# Editing a helical minibinder against a nuclear transport factor 2 family protein

A tryptophan, with its broad double ring, sits on a β-strand of the target, a nuclear transport factor 2 family protein from Hyphomicrobiales. The binder to be fitted against it is an 88-residue helical miniprotein.

Target sequence: MTQPSSLAEAVRRYYRAYETKDREEIEALLTPDFRFSSPLDDRIDRATYFAKCWPNSERTRSFDIKRLWERDGEVFVHYELTPISGDSFQNAELLIGDSNRIREVFVFFGRGRGTVGDNATTGGPAAAIA

Starting binder: MSDEEAEELEREMDRLMRIIVRYRRGPRSPEDNGSIFFAILERLPGLMERVRRAARREARAGRRPDSRLVRRLQELQEAFIELLEELE

Predicted structure:
């Protein structure tokens, strides 16, 4: 796996890894001290993230990145997630970089209903789980 | 959680809510959009962490977390996501 040439590249590859179910790729994109936060989780560590959050990749069809802004080693993303089964929903995340790898992810919208229906999962790399 | 800590968190959430409301009601330019989003992004993740840490402290002490703070944080996050959806 090649080192990303920018944080924006690392972030786009992060979501693509969920689409392709490529754990080796996402592990290379995260720092060893990676933390994940959401309305429901408080800075869970890398091992817990892969135990609790990464399995959502099995239910992820695609991410449609609506907006991506980068400033000072941080990337804001607004996306629509289409699960393999169920309705699409939108979310937003802040990703903090370190040497073009991702050190921390904050998910803004919590687990539960998205904007699209009761059977939607809040899964995906950026979605929080309770 | 102390009353002072809870009041500080509520004030910061109210500040962010006012930023979102002003942004939705006012004229918008490309420069303003970026600045407003990053102003929210500078503060919202920290608020999430502080509320969760406070809830963990209460749970460790055998007390229930202040559900009002958690609910208000959820309302703020919902307002932010609704704003983003309006830009679509």
């Amino acid at each position: 796996m090649t080192q990303p040439s920018s944080l924006a590249e690392a972030v786009r590859r992060y979501y693509r890894a969920y689409e392709t179910k490529d754990r080796e790729e996402i592990e290379a994109l995260l720092t060893p001290d990676f933390r994940f936060s959401s309305p429901l989780d408080d800075r869970i560590d890398r091992a817990t993230y892969f135990a609790k959050c990464w399995p959502n990749s099995e239910r992820t069809r695609s991410f449609d990145i609506k907006r991506l802004w980068e400033r000072d080693g941080e990337v804001f993303v607004h996306y629509e997630l289409t699960p393999i089964s169920g309705d699409s929903f939108q979310n937003a995340e802040l990703l903090i970089g370190d040497s073009n790898r991702i050190r921390e992810v904050f998910v803004f919208f919590g687990r539960g209903r998205g904007t699209v229906g009761d059977n939607a999962t809040t899964g995906g790399p950026a979605a929080a789980i309770a | 959680m102390s009353d002072e800590e809870a009041e500080e968190l509520e004030r910061e959430m109210d500040r962010l809510m006012r930023i979102i409301v002003r942004y939705r009601r006012g004229p918008r330019s490309p420069e303003d959009n970026g600045s407003i989003f990053f102003a929210i992004l500078e503060r919202l993740p920290g608020l999430m962490e502080r509320v969760r840490r406070a809830a963990r402290r209460e749970a460790r002490a055998g007390r229930r977390p202040d559900s009002r703070l958690v609910r208000r944080l959820q309302e703020l996050q919902e307002a932010f996501i609704e704003l983003l959806e309006e830009l679509e």

All structures here are computed, so every effect on binding is a prediction rather than a measurement. Each variant edits the binder and is compared with the baseline, the best design so far.

## L44→V, P45→F and R52→W

Together, L44→V, P45→F and R52→W in helix 2 leave predicted affinity about the same, and none is kept. The binder's V44 meets target F108, its F45 lies against target E93, L94, F106 and F108, and its W52 touches target P39. The starting design has no reliably modelled binding position, so there are no earlier contacts to compare.

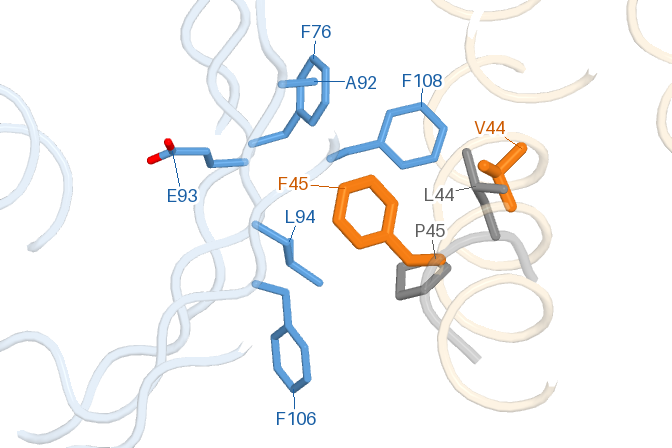
P45→F and L44→V, with the old binder overlaid on the new pose, old side chains in gray, new ones in orange, and target residues including L94, F106 and F108 in blue. Dashes in these pictures mark polar contacts in a single prediction; the text counts only contacts that most of the models share.

## Q77→S

In helix 3, Q77→S is expected to help and becomes the baseline. The binder now takes a defined position, with the serine hydrogen-bonded to the backbone of target F109. A shorter side chain may let the helix approach that strand more easily.

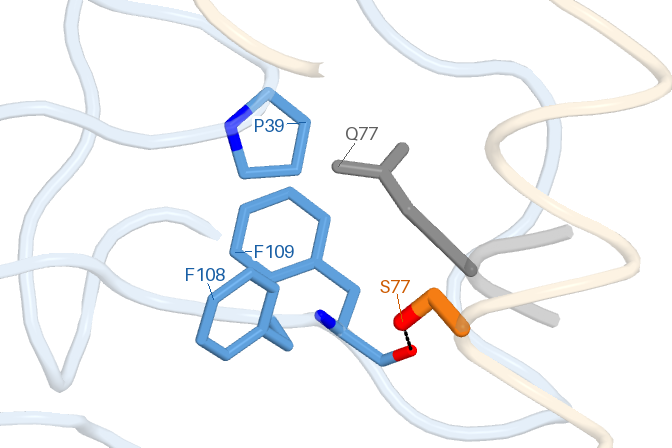
Q77→S with target P39, F108 and F109.

## R56→K

R56→K in helix 2 makes little difference to predicted affinity, so arginine stays. The arginine rests against target D42, while lysine forms a salt bridge with it. Either places a positive charge beside this acidic loop residue, which probably explains the tie.

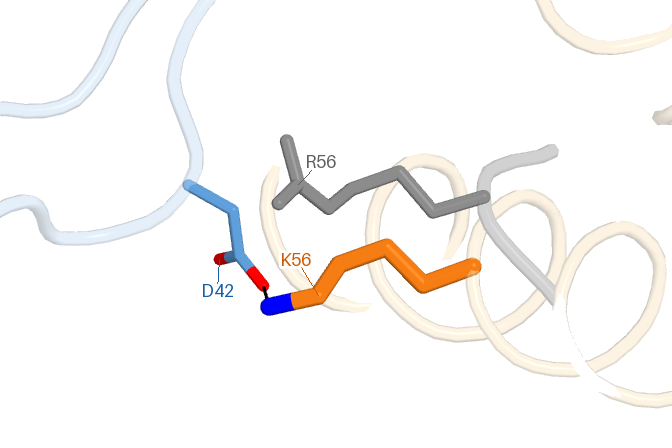
R56→K beside target D42.

## P45→K

With P45→K in helix 2, predicted affinity increases greatly, and the edit is kept. Proline touches target F106 and F108, whereas lysine touches only F106. Binder F38 gains contacts with target E70, E74 and V75, while binder R52, R56 and S77 each lose one.

Proline lacks the backbone NH used in helical hydrogen bonds, so replacing it may let the helix settle differently. Removal alone may not suffice, since the earlier variant containing P45→F shows no gain.

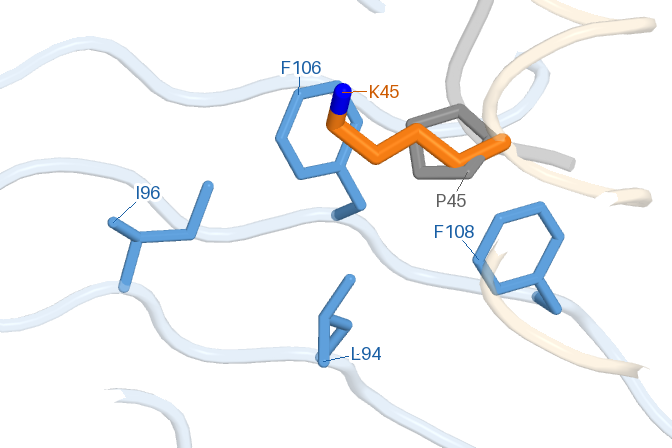
P45→K with target L94, I96, F106 and F108.

## S77→E and E78→N

The helix 3 pair S77→E and E78→N is expected to hurt and is dropped. Serine now only grazes target F108 and F109; glutamate contacts the first and hydrogen-bonds to the backbone of the second. However, binder Q74 loses its own bond to that backbone, and asparagine largely gives up the contacts of binder E78 with target G110 and R111. Either loss could contribute.

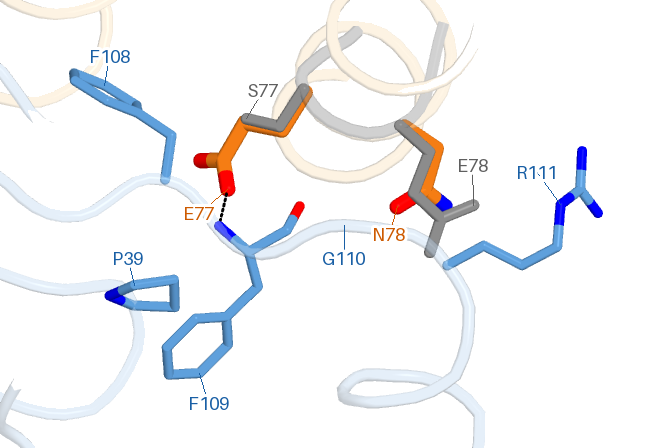
S77→E and E78→N with target F108, F109, G110 and R111.

## G34→Q and E85→I

G34→Q in helix 2 and E85→I in helix 3 increase predicted affinity, and both join the baseline. Glutamine lies against target W69, which glycine scarcely reaches, and isoleucine takes over glutamate's contact with target Q90. Binder L84 gains target R67, while binder F38 loses target E70. Covering the tryptophan or steadying the helix could help, as could a nonpolar neighbor for target Q90, but these effects cannot be separated.

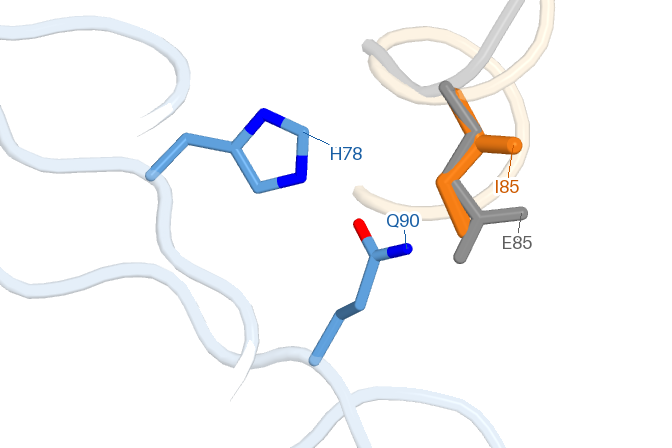
E85→I with target H78 and Q90.

## S77→E

On its own, S77→E decreases predicted affinity, so serine remains. Glutamate again reaches target F108 and the F109 backbone, but binder F37 loses target F76, and binder F38 loses target E74 and V75. Since serine outperforms both glutamine and glutamate, the position seems to suit a small residue.

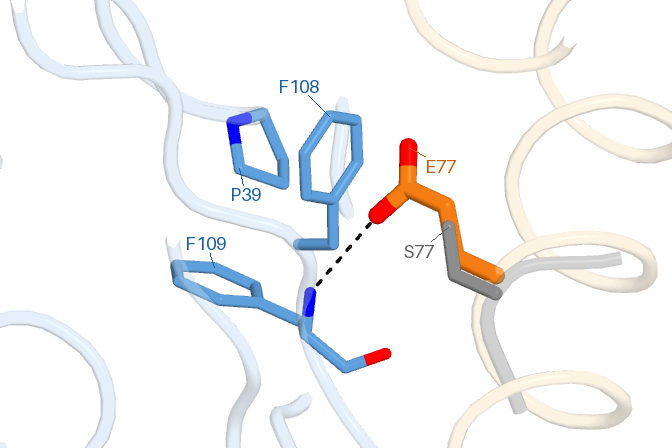
S77→E with target P39, F108 and F109.

## L44→H, R56→L and E78→H

Combining L44→H, R56→L and E78→H is expected to hurt badly, and all three are discarded. In helix 2, leucine at 56 forfeits a salt bridge with target D42, and histidine at 44 sets a more polar group against target F108. In helix 3, histidine at 78 still touches target G110 and R111. Binder F38 and R52 also lose contacts, and no single edit can be blamed.

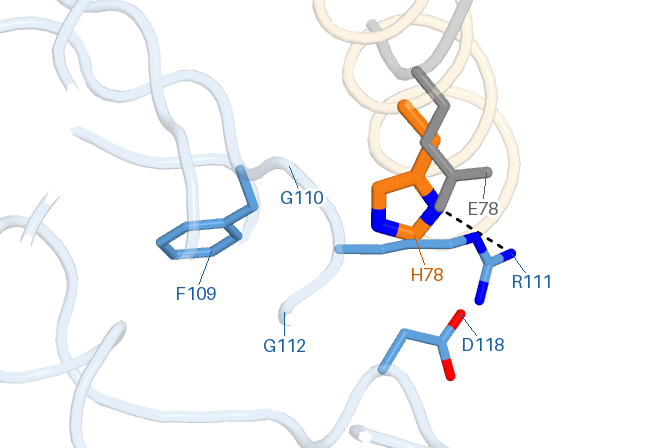
E78→H with target F109, G110, R111, G112 and D118.

## L41→F

Predicted affinity decreases with L41→F in helix 2, so leucine is retained. The ring keeps leucine's contacts with target F76, L94 and F108 and adds A92 and E93. Yet binder F37 separates from target F76, and binder F38 from target E74 and V75. The extra bulk may prop this part of the helix away from the sheet.

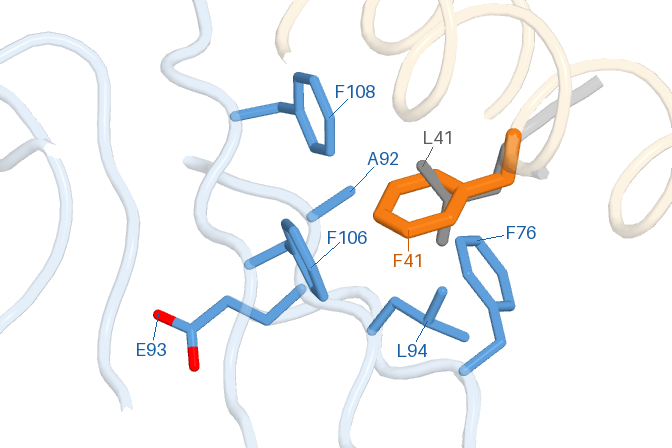
L41→F among target F76, A92, E93, L94 and F108.

## K45→L

K45→L is expected to hurt and is not adopted. Lysine touches target L94 and F106, while leucine touches F106 and F108. Despite some gains elsewhere, binder F37 and F38 lose the same contacts as with L41→F. Leucine looks like a natural partner for aromatic rings, but its branched shape may shift the helix.

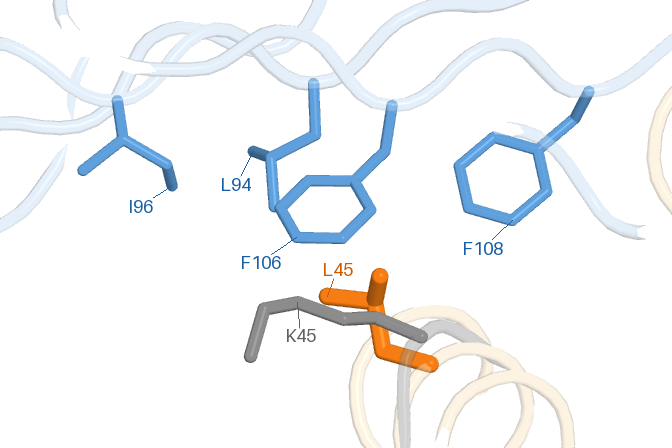
K45→L with target L94, I96, F106 and F108.

## A39→W

A39→W in helix 2 is essentially neutral for predicted affinity, and the baseline stands. Alanine only brushes target R71, and tryptophan finds no lasting partner, suggesting that the position points away from the interface.

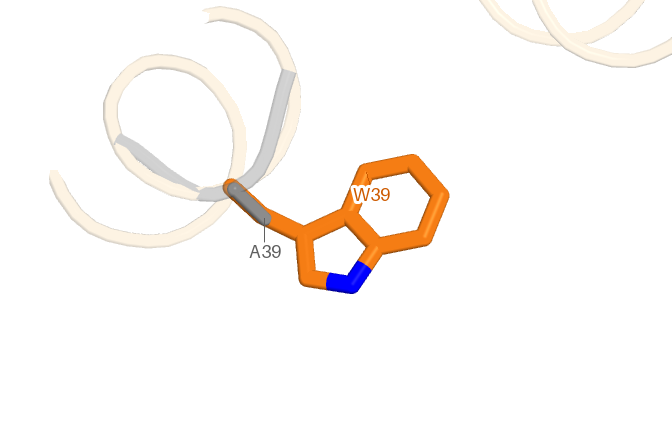
A39→W, with no target residue near enough to draw.

## M48→P

M48→P in helix 2 decreases predicted affinity sharply and is rejected. Methionine fits against target S38 and F108, whereas proline hardly reaches S38. Binder F38 and L41 lose contacts too, and two new salt bridges elsewhere do not compensate. Proline probably both leaves a gap and distorts the helix.

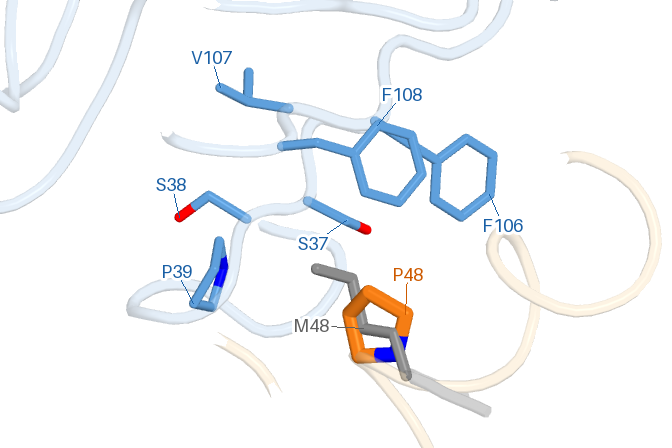
M48→P with target S37, S38, P39, F106 and F108.

## Q34→E, K45→A and R52→H

Three helix 2 edits, Q34→E, K45→A and R52→H, are together expected to help and are carried forward. Glutamate stays on target W69, and alanine keeps target F106 while releasing L94. Histidine preserves arginine's hydrogen bonds to the backbone of target S38 and D41 and its contact with D42, but loses the P39 hydrogen bond and the D42 salt bridge.

Elsewhere, binder E42 gains a salt bridge with target R71, and binder M48 gains target S37 and P39. Smaller side chains may seat the helix more snugly, though the credit belongs to the set.

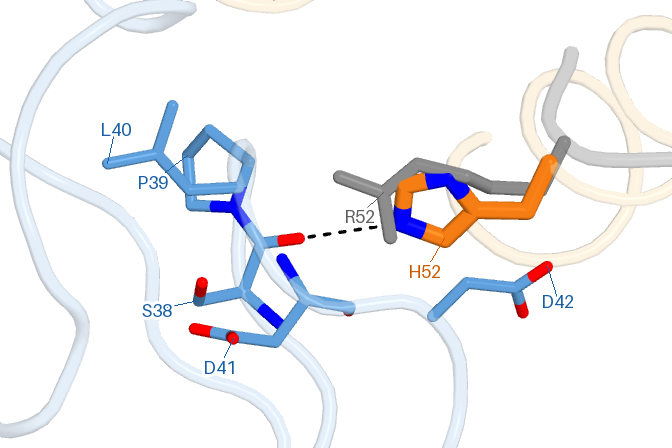
R52→H beside target S38, P39, L40, D41 and D42.

## E78→W

Predicted affinity holds roughly steady with E78→W, so glutamate stays. Both residues lie against target G110 and R111, but only glutamate forms a salt bridge with the arginine. The ring's larger surface may offset the lost charge pairing.

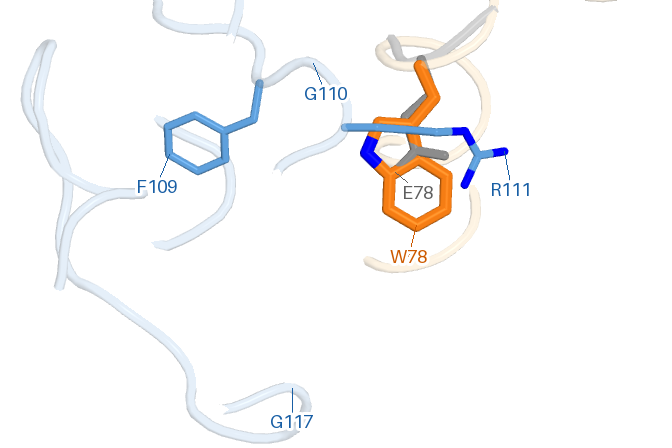
E78→W with target F109, G110, R111 and G117.

## E34→L and F38→Y

E34→L with F38→Y, both in helix 2, is expected to hurt, and neither is kept. Leucine maintains the contact with target W69. Tyrosine adds hydrogen bonds to the backbone of target W69, R71, E74 and F76, but loses phenylalanine's packing against E70, E74, V75 and L94. Burying a hydroxyl may cost more than those bonds return, although the leucine could also be responsible.

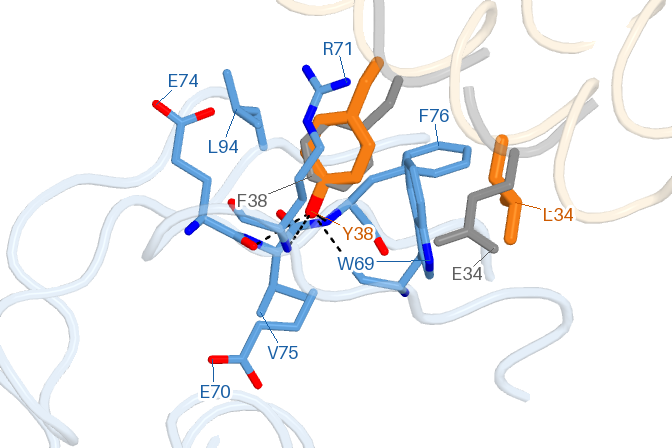
E34→L and F38→Y with target W69, R71, E74, V75, F76 and L94.

## L41→E, A45→G and L84→F

With L41→E, A45→G and L84→F, predicted affinity decreases steeply, and the baseline is unchanged. Glutamate puts a charge among target F76, L94 and F108, which is likely to be costly. Glycine loses target F106 and may loosen helix 2. In helix 3, phenylalanine adds target W69 but loses a backbone hydrogen bond to target R67. The salt bridge from binder E42 to target R71 also disappears. Each edit's share of the damage is unknown.

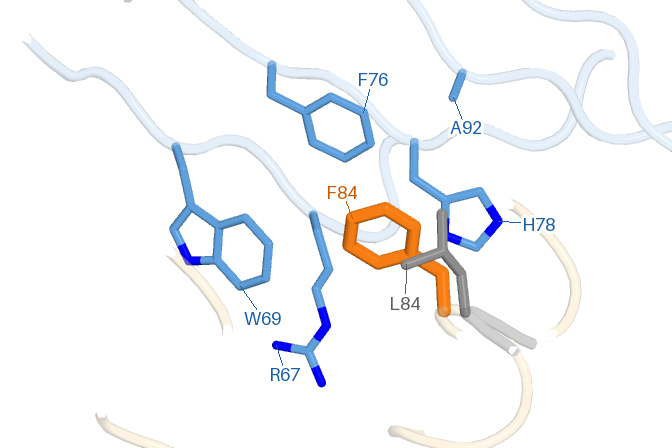
L84→F with target R67, W69, F76, H78 and A92.

## The resulting design

The best design carries G34→E, P45→A, R52→H, Q77→S and E85→I relative to the start. Its predicted affinity is far higher, and its interface is modelled with confidence.

Final binder: MSDEEAEELEREMDRLMRIIVRYRRGPRSPEDNESIFFAILERLAGLMERVHRAARREARAGRRPDSRLVRRLQELSEAFIELLIELE

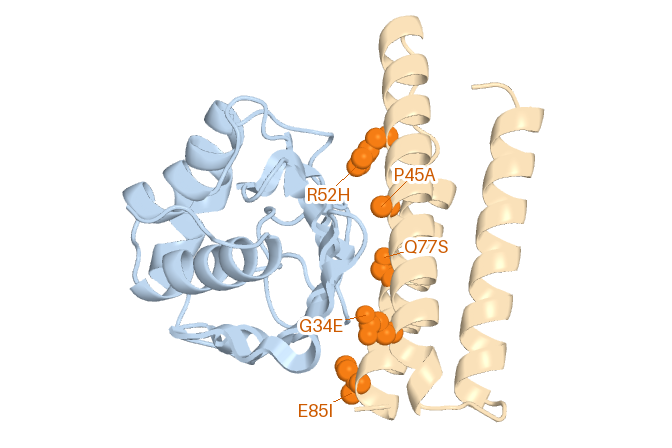
The final complex, with the target in pale blue, the binder in pale orange and side chains that differ from the start as orange spheres.

## What this target wants from a binder

The predictions favor two helices presenting a nonpolar face to the target's sheet. Binder F37, F38, L41, L44 and M48 cover target W69, F76, L94 and F108, while binder F80, I81 and L84 extend the packing from helix 3. Small residues appear to fit at binder positions 45 and 77, although alanine at 45 is tested only in combination.

Around that face, the models favor polar partners: binder H52 and Q74 bond to the target's backbone, a positive residue at binder position 56 faces target D42, and binder glutamates pair with target R67, R71 and R111.

The predictions argue against proline at binder positions 45 and 48, extra bulk at 41, leucine at 45 and glutamate at 77, and less certainly against polar groups at 38, 41 and 44. Added local contacts can mislead: several variants with lower predicted affinity gain them while binder F38 loses its hold on target E74 and V75.